Substitutions in a nanobody designed against ribulose-phosphate 3-epimerase

The target is ribulose-phosphate 3-epimerase: MLIAPSMLSSDFSTLGEETARMERAGADWIHLDVMDAHFVPNLTFGAPIVGAIRPYTKLPFDVHLMISEPLRYVDDFLKAGADIISFHLEAESSVHETIRAIRAGGAKPAVALKPKTPVEAVLPFLDDLDMVLVMTVEPGFGGQSFMAPMMDKVRTLKAHGAFVEVDGGINPQTAVAAKEAGVDVCVAGTSVFHAPDAAKAIATLREGKGVVL

The starting binder is a nanobody, numbered sequentially along its chain: QVQLVESGGGLVQAGGSLRLSCAASRRGSMIIYTAWFRQAPGKEREFVAKIEVLSGAATYGDSVKGRFTISRDKGKNTVYLQMDSLKPEDTAVYYCAASNSVDAGYSEEDFAYWGQGTQVTVSS

Predicted starting complex, target first:
């Protein structure tokens, strides 16, 4: 199971060094949450910030677009160095056109699902997708607990041969549930960045056995 | 789903070089690892090298370490094997293989997708 630290939990005043620190700690991917204050009630950062931190690591950039019109901005994130681009099924852009634009630019297209969106809604697109991101909290809101029922979506997607990422409320205990459901990638924030030893925290989550400190 | 096509095999003198290519045709599947295996006449398939496609992180078999380099072109879904300082013992059919499993190791059973193979012959 791969671990993708969410840079939203990092020190933004030293974001480049925080990115390099996650690579040294043994992270697999760097997860970058883009919010536009329209699709979700927060505003984070855009392609210029992603581009500014690109030189600090060789790790894949896992860009999560929580924006109303992802198709408008795909090219900017490609130029910034995104390796994987997920966009929401619930967003206003054409799903097929957005997938095609991401792939034509050499990145891996993925679709994200909010908790209330049924998994069946993504099934028609699976042959065109490299990954599905199952949100285990409502996007754009802090302090939420992992929604264990979302693991039913993961099991359905894995039964169709999909590659599955989860995001929201990942800690040593909930990583067990994720691994048991067949999750391929866990996005983790405070459980990594607020741990005394980020390398041990990442290793604990990757193992998915709940053992440790 | 995923189809792999090798190219670049041939005949070369000992001490020479060859570059193999593995092109993947795309169909809705995350490829995590691409690897090269080889099979000499009368022998089992042997792991040669693998690459994690997104990061470029590479791993080599002991017999080729320092002589072979695996790389990828992210934009073209193509993986390369640069083979330098070739020895007669490197004579084999070389196979490209791919896995969508994050847990893929060094064994043939870890790889779900296989190319048809390309012959490499190193003359003494």

All structures here are computer models, and every effect on binding is predicted from them rather than measured.

The first mutant is D103->E, and its predicted interaction with the target is essentially unaffected. In the binder's CDR3, aspartate and glutamate alike only graze target M1. The substitution keeps the charge, and the extra reach finds no new partner. The starting sequence remains the working design.

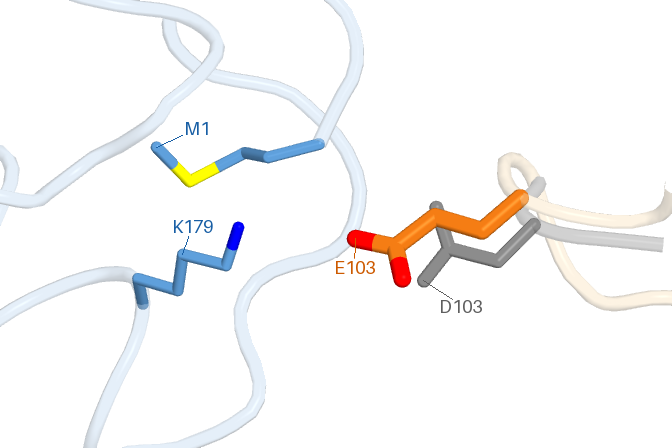
D103->E with target M1 and K179; close-ups show the old side chain in gray, the new one in orange and target residues in blue. Only one of the repeated predictions is pictured each time, with dashes for its possible hydrogen bonds; the text goes by what most predictions agree on, which may be fewer bonds.

In the models, S29->R + D103->E + Y106->V appears to boost binding. In CDR1, S29 only brushes target L129 and D130, whereas the longer arginine donates hydrogen bonds to the backbone of target H160 and G161 and lies against G161. Binder E103 still skims target M1, and position 106 has no steady partner as either residue. The arginine is a plausible source of the gain, but its effect is not separated from the others. All three substitutions enter the working design.

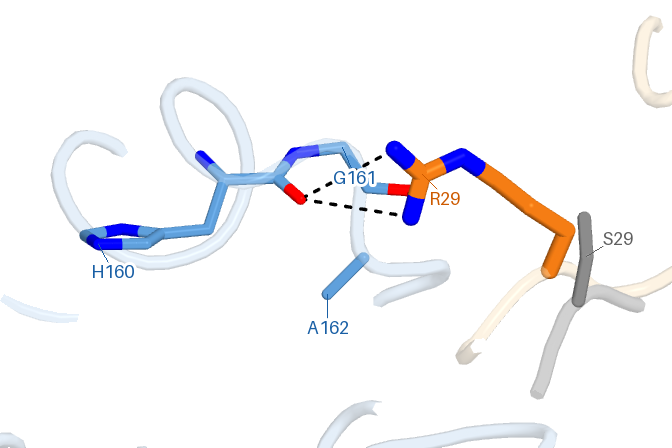
S29->R with target H160, G161 and A162.

The likely effect of G28->N + R29->G + M30->R is that predicted binding gets much weaker. In the working design, G28 forms a backbone-to-backbone hydrogen bond with target D127, and M30 rests against target K108, D130, M131 and F163. The mutant cannot be placed reliably, so its contacts are unknown. A positive charge beside target K108 and F163 may be unwelcome, but any of the three substitutions could contribute, and none is kept.

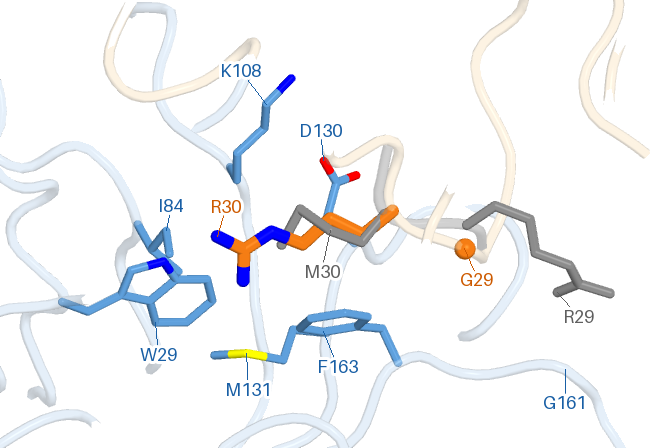
M30->R and R29->G, laid onto the working design's pose, with target W29, I84, K108, D130, M131, G161 and F163.

With M30->L alone, the predicted interaction suffers badly, and the models offer no dependable arrangement of the complex. Leucine is hydrophobic and close to methionine in size, but it is shorter and branched. The inference is that the surface around target K108, D130, M131 and F163 selects for shape, favoring a slender, flexible chain. M30 stays.

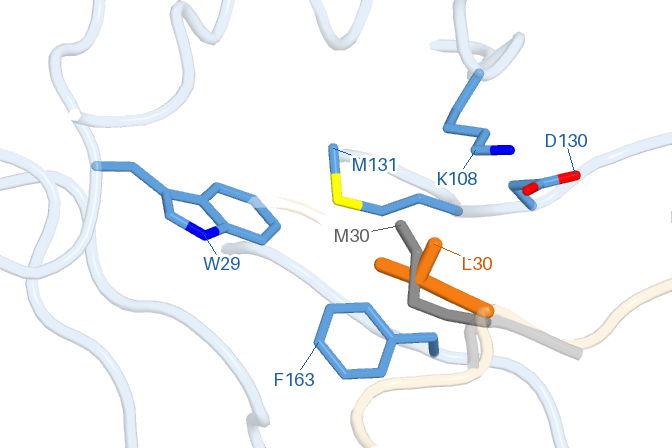
M30->L with target W29, K108, D130, M131 and F163.

By computation, I32->Q + V53->Y appears to compromise binding severely. Binder I32 sits against target F163, while the polar glutamine only grazes F163 and L2. In CDR2, tyrosine presses on target K108, which V53 hardly reaches, but binder M30 and L54 both lose their packing against that lysine. Either a weakened hydrophobic contact or crowding by the new ring could be responsible. The pair is discarded.

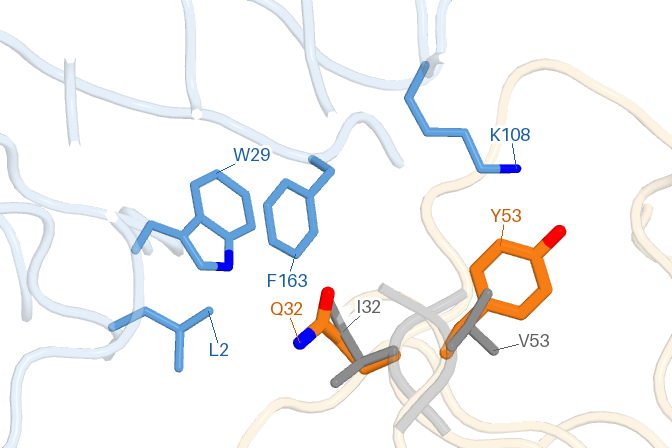
I32->Q and V53->Y with target L2, W29, K108 and F163.

The expected effect of G28->V is weaker binding. The backbone hydrogen bond to target D127 disappears, and valine makes no lasting contact in its place. Glycine needs little room and permits backbone angles that other residues resist, which may be what lets CDR1 form this bond. The working design keeps G28.

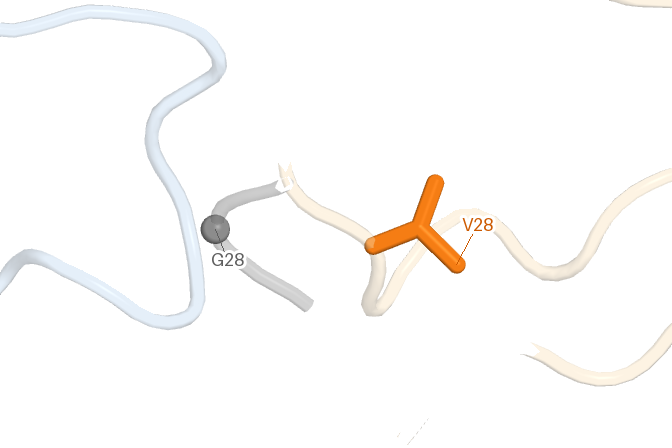
G28->V, with the old binder laid onto the new pose and no target residue near enough to draw.

For G28->I + M30->V + V102->Y, the modelled interaction suffers greatly, and the binder's position becomes uncertain. Branched side chains replace both the glycine and the methionine, each already sensitive to substitution. In CDR3, a large aromatic ring replaces a valine that fits against target M1, L2 and F163. The tyrosine's own effect cannot be read from this combination, and the working design is unchanged.

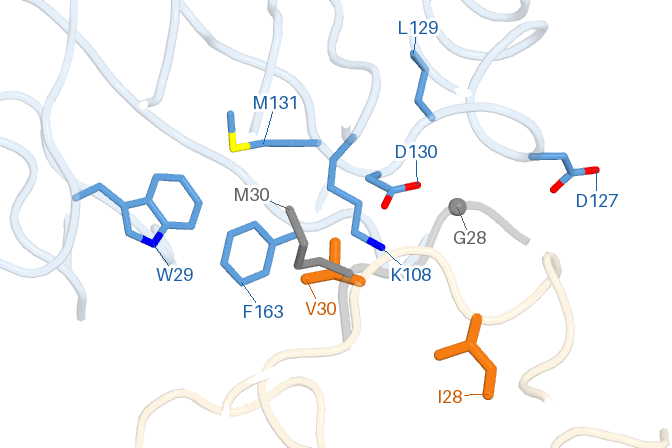
M30->V and G28->I, laid onto the working design's pose, with target W29, K108, D127, L129, D130, M131 and F163.

In the models, M30->L + A57->R appears to weaken binding sharply. Leucine keeps contact with target K108, D130 and F163 but exchanges M131 for W29. In CDR2, A57 has no steady partner, and arginine there only brushes target L59. The result resembles that of M30->L alone, so the leucine is probably enough to explain it. Neither substitution is retained.

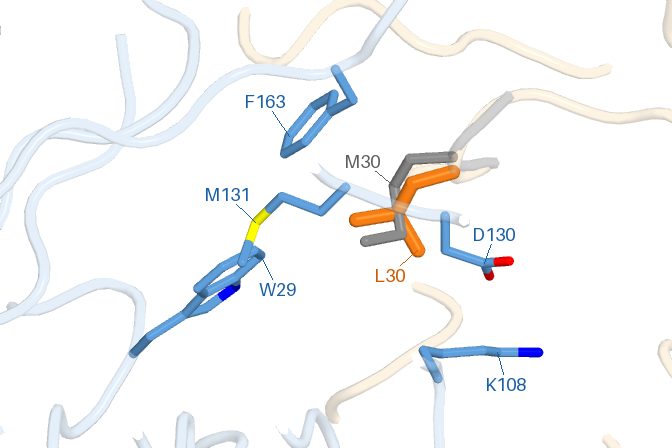
M30->L with target W29, K108, D130, M131 and F163.

The predicted effect of R27->K + R29->F is that binding gets neither stronger nor weaker. Lysine preserves the charge at binder position 27 and its glancing contact with target D127. Phenylalanine gives up the hydrogen bonds to target H160 and G161 and merely skims L129 and D130. The contacts do not explain why this loss is tolerated, but it suggests that those bonds are dispensable. Both arginines stay in the working design.

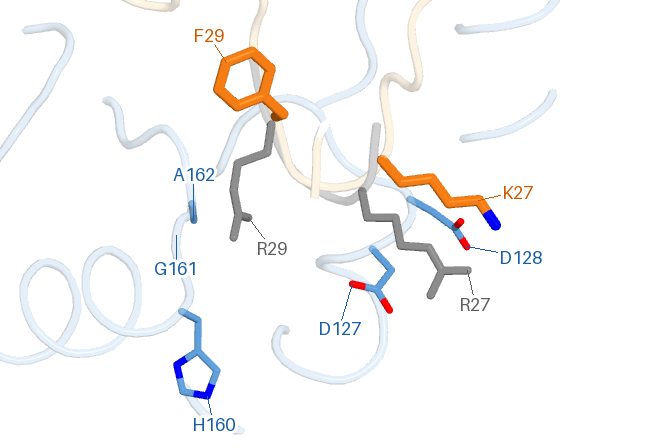
R29->F and R27->K with target D127, D128, H160, G161 and A162.

With L54->Y, the computed interaction suffers heavily. This CDR2 leucine nestles among target W29, P60, I84 and K108, whose rings and hydrocarbon chains suit an aliphatic partner. Tyrosine is longer, flat and tipped with a hydroxyl, and probably fits poorly there, although the mutant yields no reliable structure to confirm it. L54 is kept.

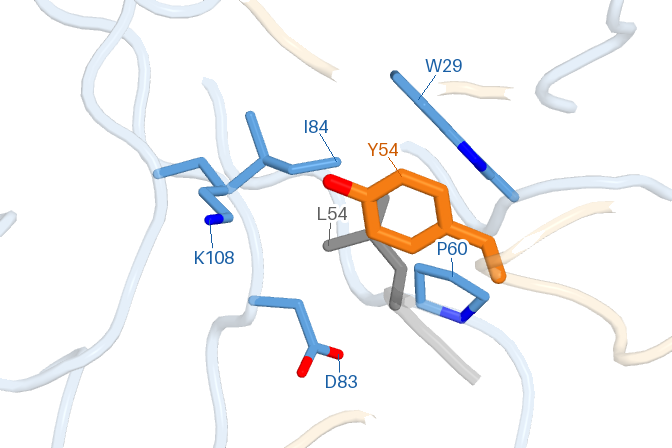
L54->Y with target W29, P60, D83, I84 and K108.

By prediction, R29->I + M30->F appears to compromise binding greatly. Isoleucine cannot make the arginine's side-chain hydrogen bonds and only grazes target L129 and D130. Phenylalanine keeps the methionine's partners and adds target W29 and I84, yet binder V102 loses its packing against target F163. The rigid ring may gain its contacts at the expense of the neighboring fit, though it is not tested alone. The mutant is set aside.

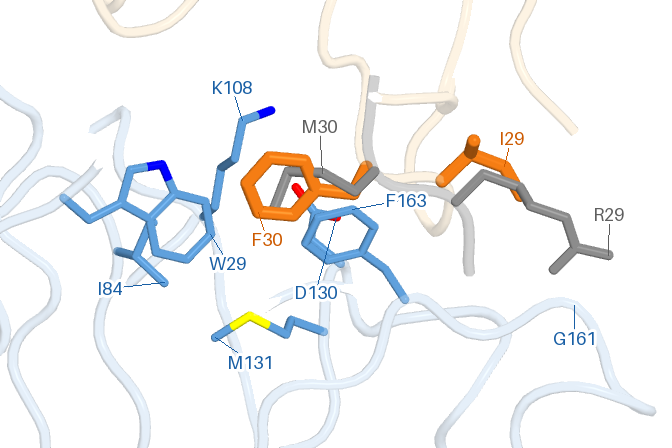
M30->F and R29->I with target W29, I84, K108, D130, M131, G161 and F163.

The expected effect of R26->I + G28->Y is that binding gets weaker. Binder R26 has mixed surroundings, forming a salt bridge with target D130 while lying near the positive R103 and K108 of the target. Isoleucine removes attraction and repulsion together and finds no steady contact. Tyrosine lies against target D127 and D128, but the glycine's backbone hydrogen bond is gone, as with G28->V. The new packing apparently fails to repay the losses, and the pair is dropped.

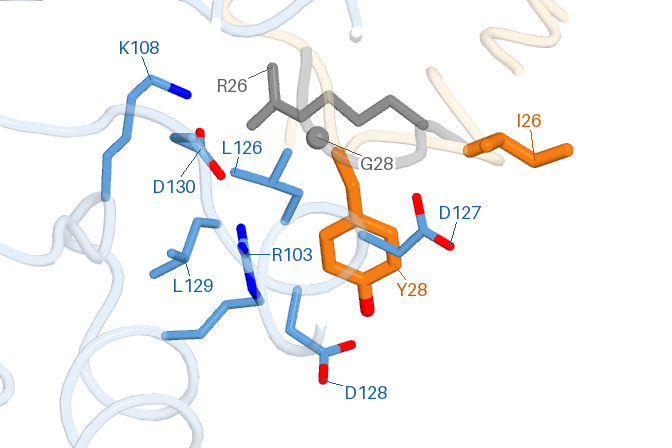
G28->Y and R26->I with target R103, K108, L126, D127, D128, L129 and D130.

With T34->M + S99->T, the predicted interaction benefits. Neither position, in CDR1 and CDR3 respectively, touches the target steadily before or after, so direct contacts do not explain the gain. The larger side chains might support the binding loops from within the nanobody. Both substitutions join the working design.

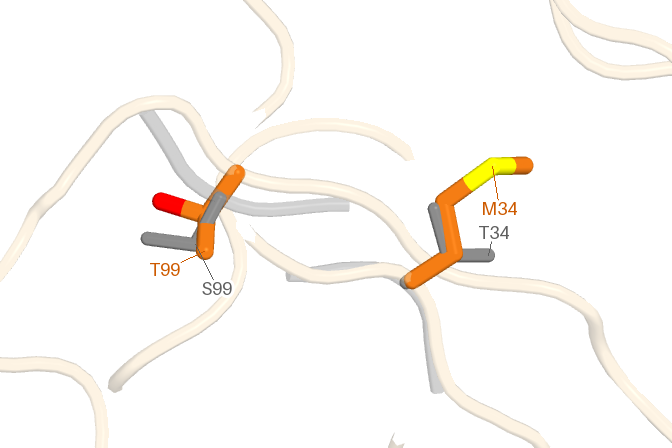
T34->M and S99->T, with no target residue near enough to draw.

In the models, R29->Y + I32->N + L54->F appears to impair binding severely, leaving no trustworthy placement of the binder. In the current working design, R29 only skims the target around D127 and H160, but I32 still meets target F163 and L54 fills the patch around target W29. A polar residue at 32 and an aromatic one at 54 both echo earlier unfavorable mutants, though their shares here are unknown. None of the three is carried forward.

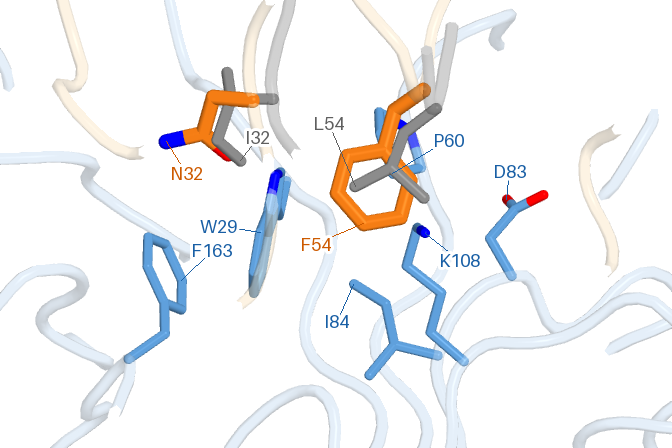
L54->F and I32->N with target W29, P60, D83, I84, K108 and F163.

The likely effect of I32->V is that predicted binding gets stronger. Both residues rest against target F163, so the gain involves no new partner at this position. Valine keeps the branched, nonpolar character with one carbon fewer, which may let the ring settle more comfortably among binder residues 30, 32 and 102. V32 enters the working design.

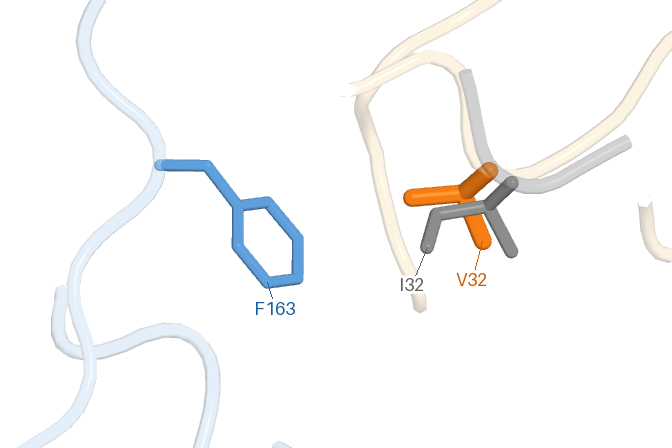
I32->V with target F163.

For M30->L + N100->T, the modelled interaction suffers greatly. Leucine retains contact with target K108, D130 and F163, adds W29 and forms a backbone hydrogen bond with D130. In CDR3, N100 brushes target G161, F163 and D184, whereas threonine brushes only F163. These contacts hardly explain so large a loss, but it agrees with the earlier mutants carrying L30. The working design stays as it is.

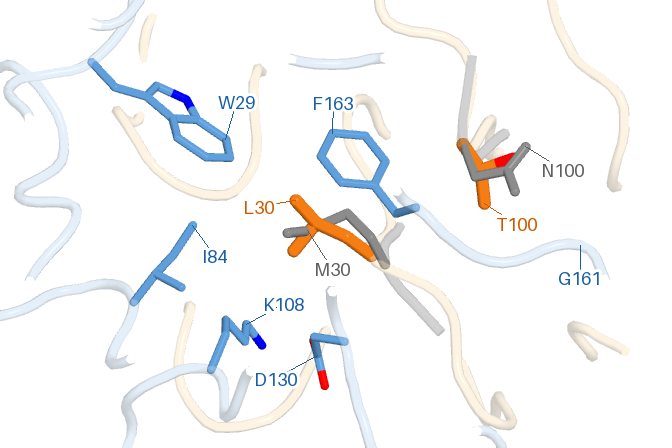
M30->L and N100->T with target W29, I84, K108, D130, G161 and F163.

By computation, R29->G + M30->L + S101->D appears to compromise binding. In the working design, R29 now forms a salt bridge with target D127 as well as hydrogen bonds to H160 and G161. Glycine trades these for a backbone hydrogen bond with target L129, while binder R27 takes up a salt bridge with D127. Leucine again adds target W29 and the backbone bond to D130, and binder position 101 has no steady contact either way. The loss is milder than in the other L30 mutants, perhaps because glycine lets the loop adjust, but the mutant is not adopted.

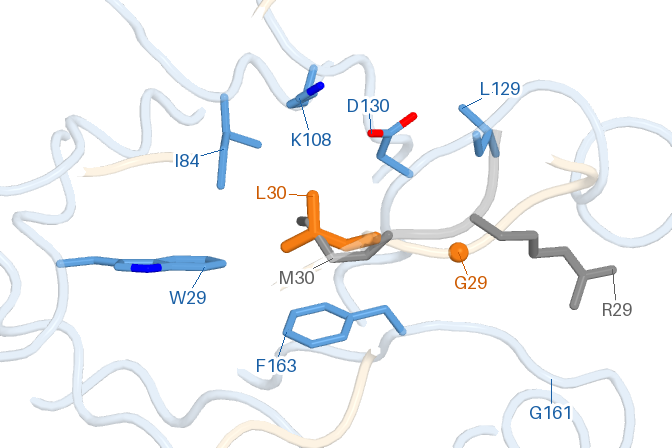
M30->L and R29->G with target W29, I84, K108, L129, D130, G161 and F163.

The best design overall carries S29->R + I32->V + T34->M + S99->T + D103->E + Y106->V. Its interface is modelled with confidence, and it is predicted to bind far better than the starting nanobody.

Its sequence is: QVQLVESGGGLVQAGGSLRLSCAASRRGRMIVYMAWFRQAPGKEREFVAKIEVLSGAATYGDSVKGRFTISRDKGKNTVYLQMDSLKPEDTAVYYCAATNSVEAGVSEEDFAYWGQGTQVTVSS

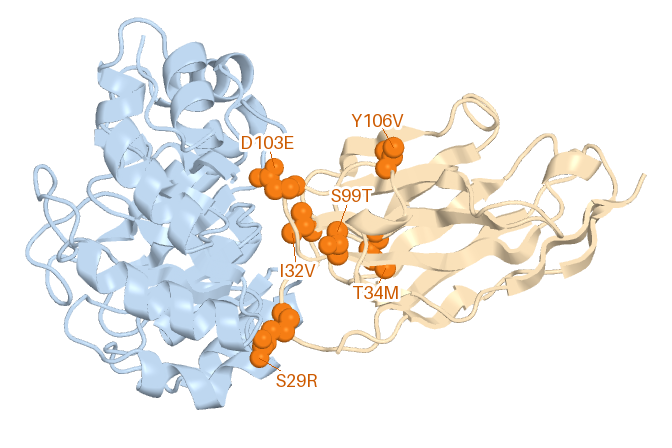
The whole final complex, with the target in pale blue, the binder in pale orange and the side chains that differ from the start as orange spheres.

The predictions favor a binder that meets this target with closely fitted nonpolar side chains. They prefer flexible methionine at 30 against target K108, D130 and F163, compact valine at 32 against F163, and leucine at 54 against W29, P60, I84 and K108. Binder V102 completes this surface against target M1, L2 and F163, although it is never varied alone.

Around that core, the models favor glycine at 28 and accommodate arginine at 29, which reaches target D127, H160 and G161 but seems replaceable. In the final model, binder N77 also forms a hydrogen bond with target K108, and binder E103 with the backbone of target M1. The binder's M34 and T99 are favored as a pair despite having no steady target contact.

The predictions argue against branched or bulky replacements at 30, side chains at 28 and aromatic rings at 54. Polar residues at 32 also look unfavorable, though they are seen only in combinations. On this surface, added contacts often accompany weaker predicted binding, and the shape of a side chain appears to matter more than how much of the target it touches.